Scientist: An arginine sits one place from the end of our target, an archaeal riboflavin kinase, and the starting minibinder surrounds it with aromatic and charged side chains.

The target sequence is MAQPHYQNQFKAVLGAGAWPGTLNIELYGDNLADYRSLRVLSGLDEGERIEGAEPLRIRGFERDGRSFGGATAFKAGITRGGDEWIECAVLIPDLTRHTETAEVISPAFLREALPCEDGDEAVIRLS

The starting binder is RPPRSLTIAEYAALKAARRAAGDRRYDDLFFVIKIPRAQLRAWTDEEWDLWFQNGGTSDIFYENQ

Here is the predicted structure of the unmutated complex.
Amino acid sequence: MAQPHYQNQFKAVLGAGAWPGTLNIELYGDNLADYRSLRVLSGLDEGERIEGAEPLRIRGFERDGRSFGGATAFKAGITRGGDEWIECAVLIPDLTRHTETAEVISPAFLREALPCEDGDEAVIRLS
Amino acid sequence: RPPRSLTIAEYAALKAARRAAGDRRYDDLFFVIKIPRAQLRAWTDEEWDLWFQNGGTSDIFYENQ
């Protein structure tokens, strides 16, 4: 079972185990440019390495002759505005096919914890 | 860095102002986003395994309707 391997490492990043799923964020404009800077830090794209974000490694593993990839995590907070923030991380798997979608993990089920509905606005801010 | 008590609209204005001024702030990365149609259930262990194998393409497990 792969979940304990990843959950132990997610706990190190988040302070608690991750809710088992991701919040997937479509990116364009300035968001996309910033996301591509994170992809450079993750080793996925060429470009200038910025110093304002700390990449944290999630190691992959092998089980039953199969390889499961690693990822790079960036600690963050998410808010619907004001001073209430929920811990999260932007996660970029080594084998990601996403170039314009960010994946976000959190100990919380974010749709309930924020709370939010489809189309509501939020800010994700790296720590 | 801006204070963590801004409204979403203020964050959006800040990001737009930085773009207009050519002000690249590497020490203060944030994303002003809309909440997407997100997965509403927990992943199984096998879905986690497939997610890592498929390069984080979680939408193959969720909102395919």

How does the binder hold on?

Colleague: Its strand pairs with the target backbone beside that arginine, R125. Its first helix lies over target W85 and V123, and its second reaches target Y6, F10 and F68. All structures and effects on binding here are computed, not measured.

Scientist: What does the candidate R4→Q/L6→N/A42→T do?

Colleague: Predicted affinity is lower than for the start. Binder Q4 loses the arginine's contacts with target W85, and several hydrogen bonds and a salt bridge at the target's tail go too. The other changes keep their contacts, so a loosened binder N-terminus may be responsible.

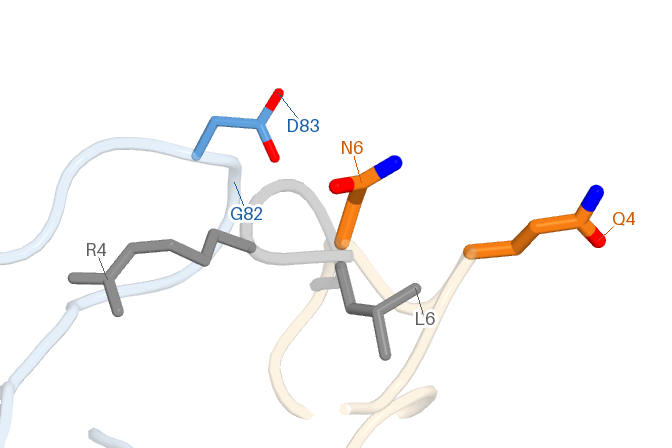
R4→Q and L6→N near target G82 and D83, the old binder overlaid on the new pose, with old side chains gray, new ones orange and target residues blue. In every panel, a dashed line is a polar contact in that particular model; the text follows the consensus of the predictions, so the two can differ.

Scientist: And R1→D/I8→W/F52→T?

Colleague: Much lower predicted affinity. Binder W8 loses isoleucine's packing against target R80, G81 and V123, perhaps through excess bulk. Binder T52 no longer reaches target F10, and D1 makes no lasting contact.

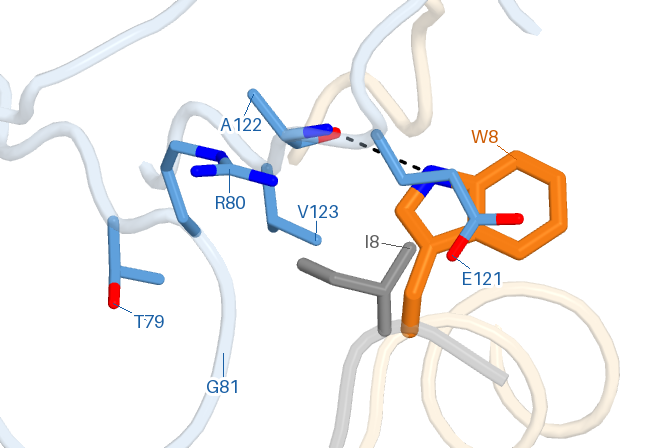
I8→W beside target R80, G81, A122 and V123.

Scientist: What about Y11→E/I33→K/L40→T?

Colleague: Predicted affinity is far lower. Binder E11 forms a salt bridge with target R125 but gives up packing on W85 and V123. Binder K33 leaves target I25, A122 and I124 and loses a backbone hydrogen bond, while T40 still touches target R111. Charges probably suit those hydrophobic patches poorly.

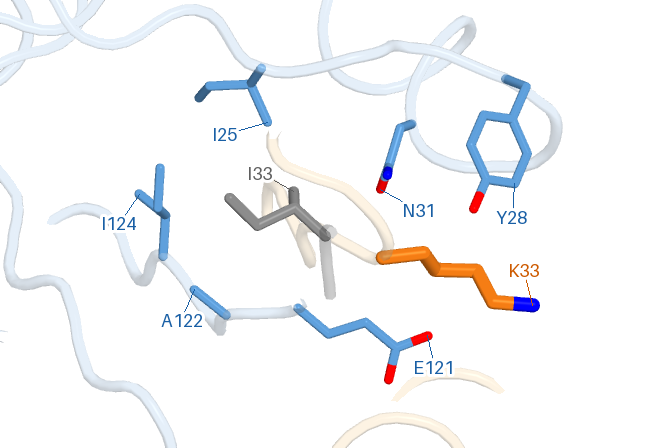
I33→K with target I25, Y28, A122 and I124.

Scientist: How does V32→L/I33→M/F52→L fare?

Colleague: It comes out much lower in predicted affinity. The changes fall in the binder's strand and second helix, but the modelled pose is too uncertain for contacts to explain the result.

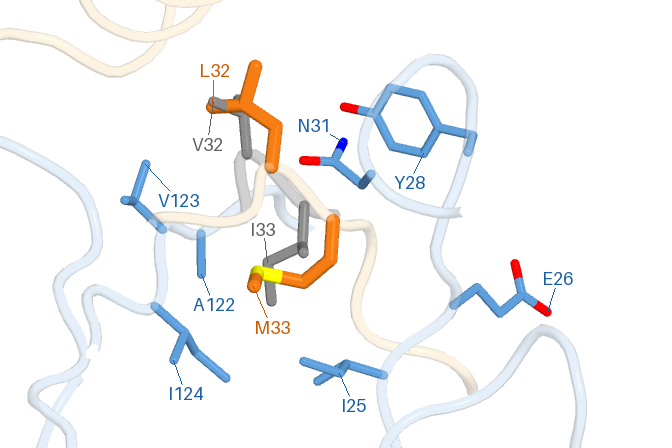
I33→M and V32→L near target I25, N31, A122 and I124.

Scientist: And Y11→W/P36→R/F52→W?

Colleague: Predicted affinity is higher, making this the running best. Binder W11 packs on target R125 as well as W85 and V123. Binder R36 gains a backbone hydrogen bond to target N24, plausibly because it has the amide hydrogen proline lacks. Binder W52 keeps target Y6 and F10 and extends to G69 and A71. The changes arrive together, so they share the credit.

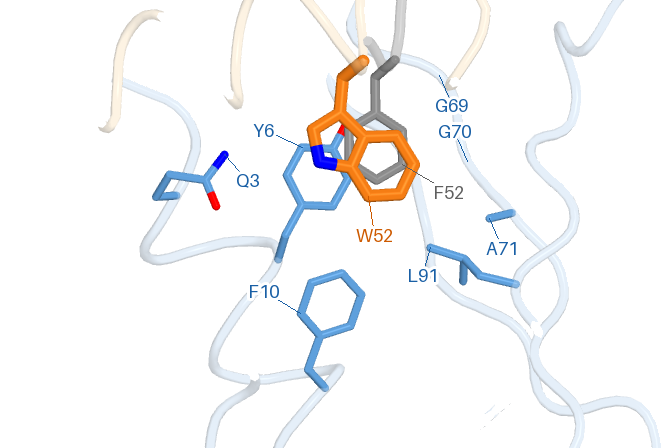
F52→W among target Y6, F10, G69 and A71.

Scientist: Building on that, F30→W/V32→A/I33→M?

Colleague: Against the running best, predicted affinity is lower. Binder W30 and A32 keep their predecessors' contacts, while M33 loses target L27. Branched isoleucine may fit the strand better, though these small differences explain little.

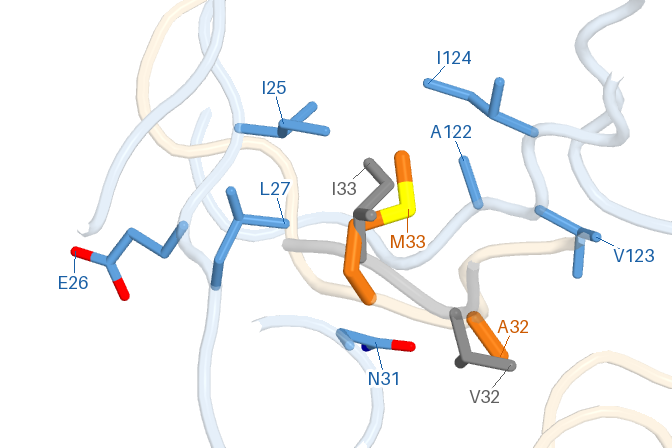
I33→M and V32→A near target I25, L27 and I124.

Scientist: What happens with R24→W/R41→K?

Colleague: Predicted affinity is about the same, so neither is kept. Binder W24 finds target A33 where arginine had no stable partner, and position 41 only grazes target W19 and P20 either way. Both seem peripheral.

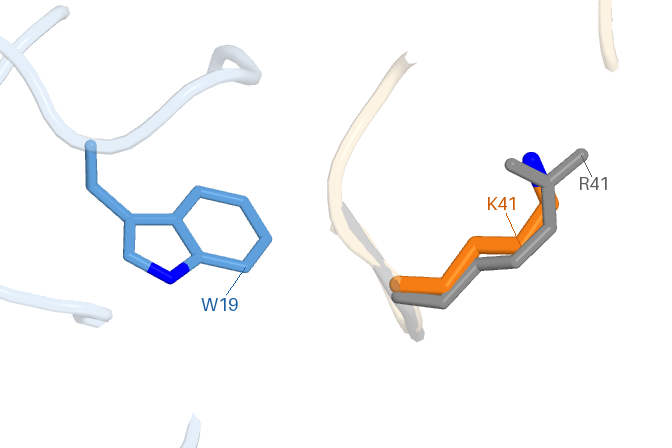
R41→K beside target W19.

Scientist: And R24→K/L40→W/S58→A?

Colleague: There is little change in predicted affinity, and the running best stands. Binder K24 has no lasting partner, and W40 rests on target R111 as leucine does. Binder A58 gives up hydrogen bonds to target T22 and E103, suggesting they are dispensable here.

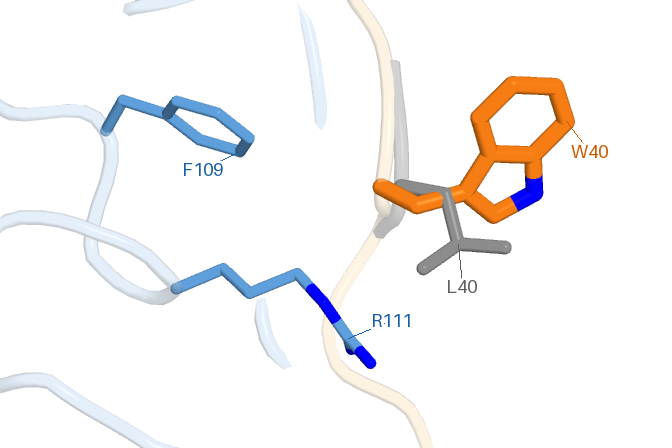
L40→W near target F109 and R111.

Scientist: What of W11→V/D49→H/G55→A?

Colleague: Predicted affinity ends up far lower. Binder V11 keeps only target V123, apparently too small to cover W85 and R125. Binder H49 loses hydrogen bonds to the target's N-terminus, and A55's packing on target L95 doesn't compensate.

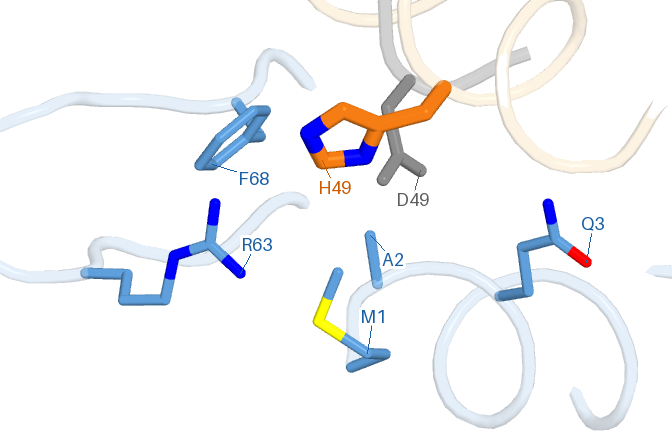
D49→H with target M1, A2, Q3 and F68.

Scientist: How about L40→R/W43→A?

Colleague: This candidate has higher predicted affinity and becomes the running best. Binder R40 packs on target R111 despite their like charges. Binder A43 keeps its backbone hydrogen bond to target P20 but sheds packing on G21 and T22, and binder F61 now reaches T22. Removing bulk may let the neighbors settle, but the contacts don't clearly explain the gain.

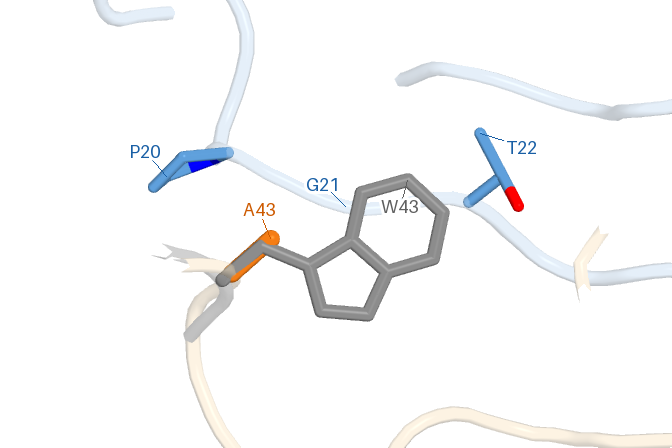
W43→A beside target P20, G21 and T22.

Scientist: From there, A38→L/A42→P?

Colleague: Predicted affinity is essentially unchanged, so neither carries forward. Binder L38 adds packing on target L23 and retains backbone hydrogen bonds to R111 and D118. Binder P42 sits on target W19 and P20, as alanine does.

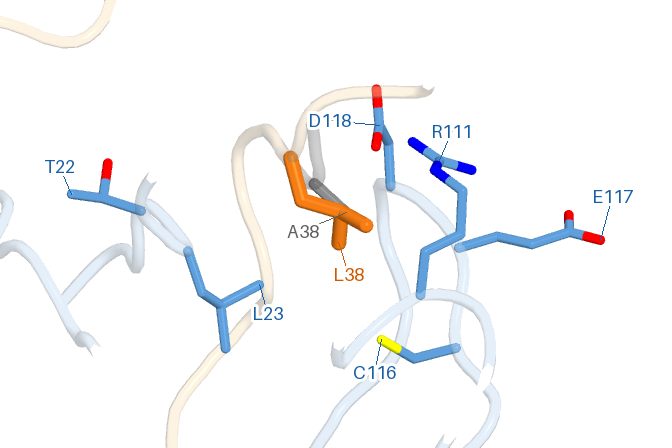
A38→L among target L23, R111 and D118.

Scientist: And R4→E/A38→S?

Colleague: Predicted affinity stays level, and the running best remains. Binder E4 keeps the contacts with target W85 and removes a like charge near R125. Binder S38 hydrogen-bonds to target R111 and D118, which alanine's backbone already engages, so it may add little.

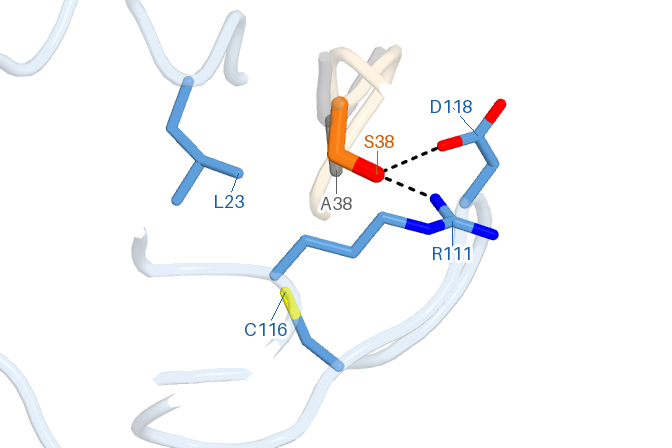
A38→S near target R111 and D118.

Scientist: What does I8→A/K34→R/R40→G give?

Colleague: A much lower predicted affinity. Binder R34 gains a salt bridge with target E26, but A8 only brushes target V123, and G40 scarcely reaches target R111. The lost packing probably outweighs the new charge pair.

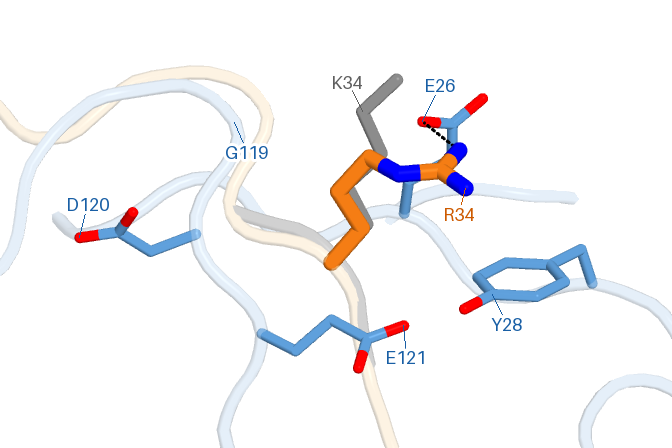
K34→R with target E26, Y28 and G119.

Scientist: And Y26→W/R41→L/T57→V?

Colleague: Predicted affinity is far lower. Binder W26 adds target S37, V57 packs on target R97 and H98, and L41 remains marginal. Elsewhere, binder R36 and Q39 lose hydrogen bonds to target N24 and T22. That may matter, but the changed residues' own contacts don't account for the drop.

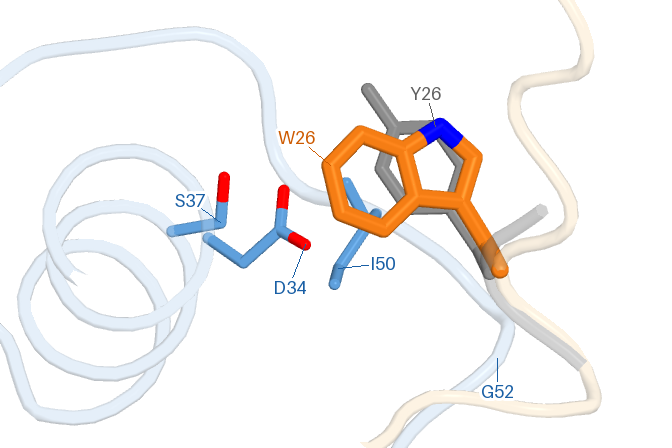
Y26→W near target S37 and I50.

Scientist: How does F31→Y/Q39→L/S58→N do?

Colleague: It is lower in predicted affinity. Binder Y31 keeps phenylalanine's contacts, though it brings a hydroxyl to a largely hydrophobic pocket, and N58 still bonds to target T22. Binder L39 loses target G21 and the hydrogen bond to T22's backbone, which its nonpolar side chain cannot make.

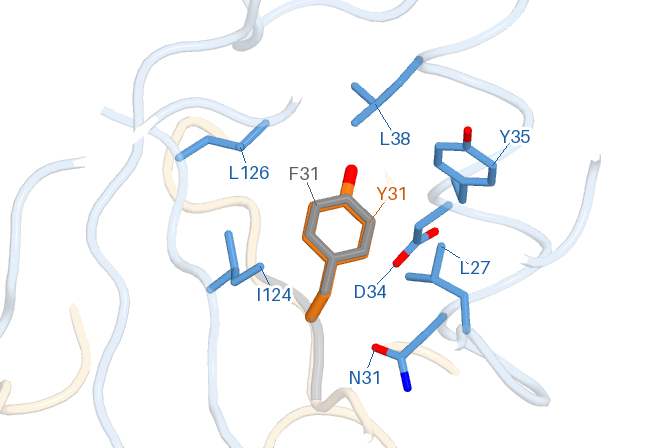
F31→Y among target L27, Y35, L38 and L126.

Scientist: What about K15→E/Q39→E?

Colleague: Predicted affinity is lower. Binder E15 loses the salt bridge with target D34 and puts negative charge near D34 and D30, a plausible cost even though binder R18 picks up D34. Binder E39 stays against target W19 and G21, now bonding to T22 through its backbone.

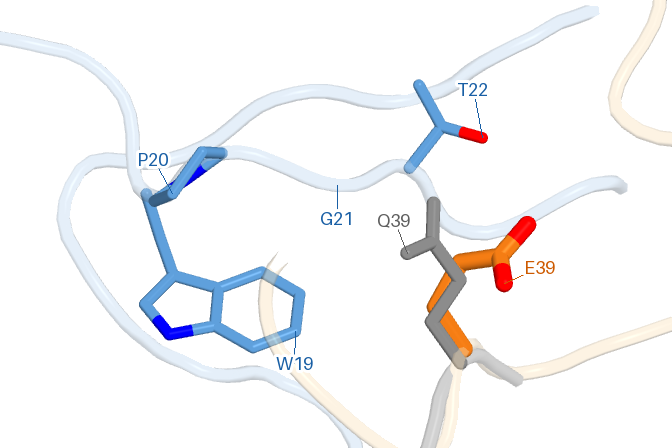
Q39→E beside target W19, G21 and T22.

Scientist: And R4→E/I8→V/Q53→E?

Colleague: Predicted affinity barely moves, so these aren't kept. Binder E4 and E53 form salt bridges with target R125 and R66, while V8 holds target R80 and V123 but loses G81, E121 and A122. The effects may cancel, or each may be small.

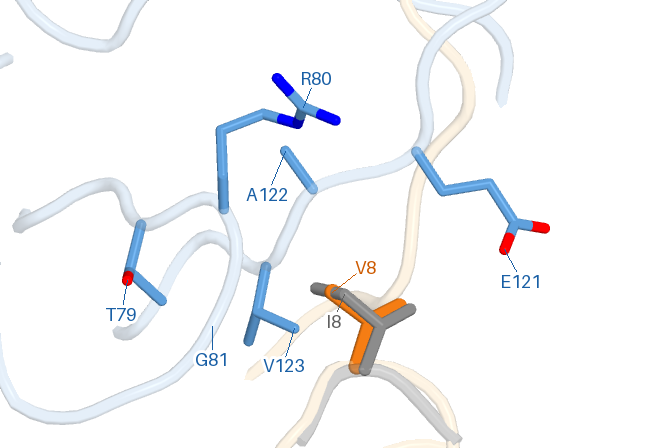
I8→V near target R80, A122 and V123.

Scientist: What happens with F31→I/A38→F/D49→W?

Colleague: Predicted affinity is much lower. Binder I31 keeps its backbone hydrogen bond but loses the ring's packing on target L27, D34, Y35, L38 and L126. Binder F38 and W49 add packing yet lose hydrogen bonds, to target R111 and D118 and to target Q3 respectively. The vacated pocket is a likely contributor.

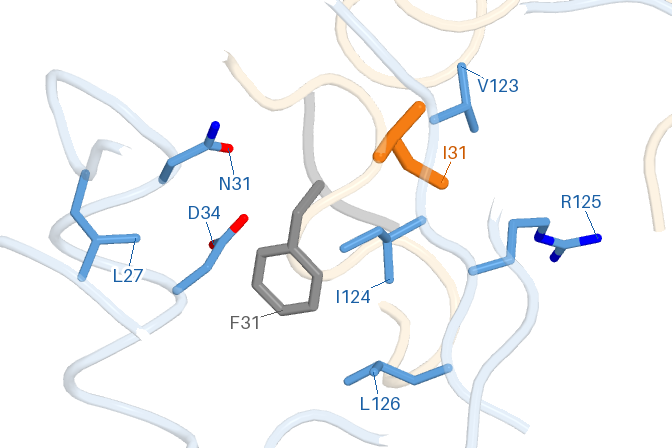
F31→I with target L27, D34, I124 and L126.

Scientist: Which design is best overall?

Colleague: The one carrying Y11→W/P36→R/L40→R/W43→A/F52→W. Its predicted affinity is far higher than the start's, and its interface is modelled with confidence.

Its sequence is RPPRSLTIAEWAALKAARRAAGDRRYDDLFFVIKIRRAQRRAATDEEWDLWWQNGGTSDIFYENQ

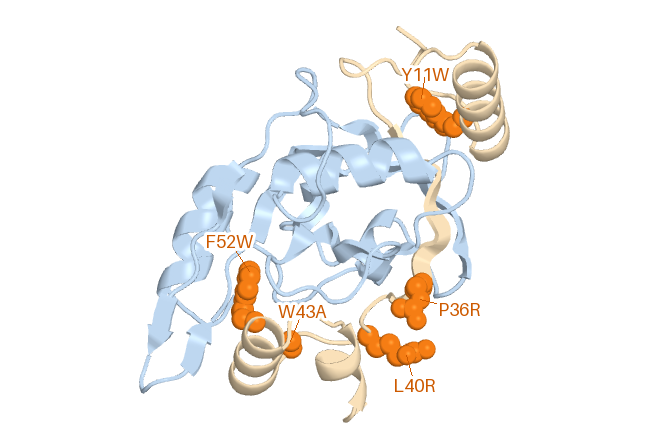
The final complex, with the target pale blue, the binder pale orange and side chains that differ from the start as orange spheres.

Scientist: So what does this target want from a binder?

Colleague: The predictions favor a binder strand paired with the target's backbone on both sides, around I124 and N24, with a residue other than proline at binder position 36. That strand carries F31 against target L27, Y35 and L38, and I33 against target I25 and I124.

They also favor tryptophan at binder 11 over target W85, V123 and R125, tryptophan at binder 52 against target Y6 and F10, and a medium branched side chain at binder 8. Binder K15 suits the target's acidic D30 and D34, and Q39 suits the backbone of target T22. A long side chain at binder 40, resting on target R111, does well alongside a small one at 43.

Since changes come in groups, each preference is an inference. The predictions argue against shrinking the aromatic anchors, putting charge at binder 11 or 33, making position 8 tiny or bulky, and trading close packing for a salt bridge.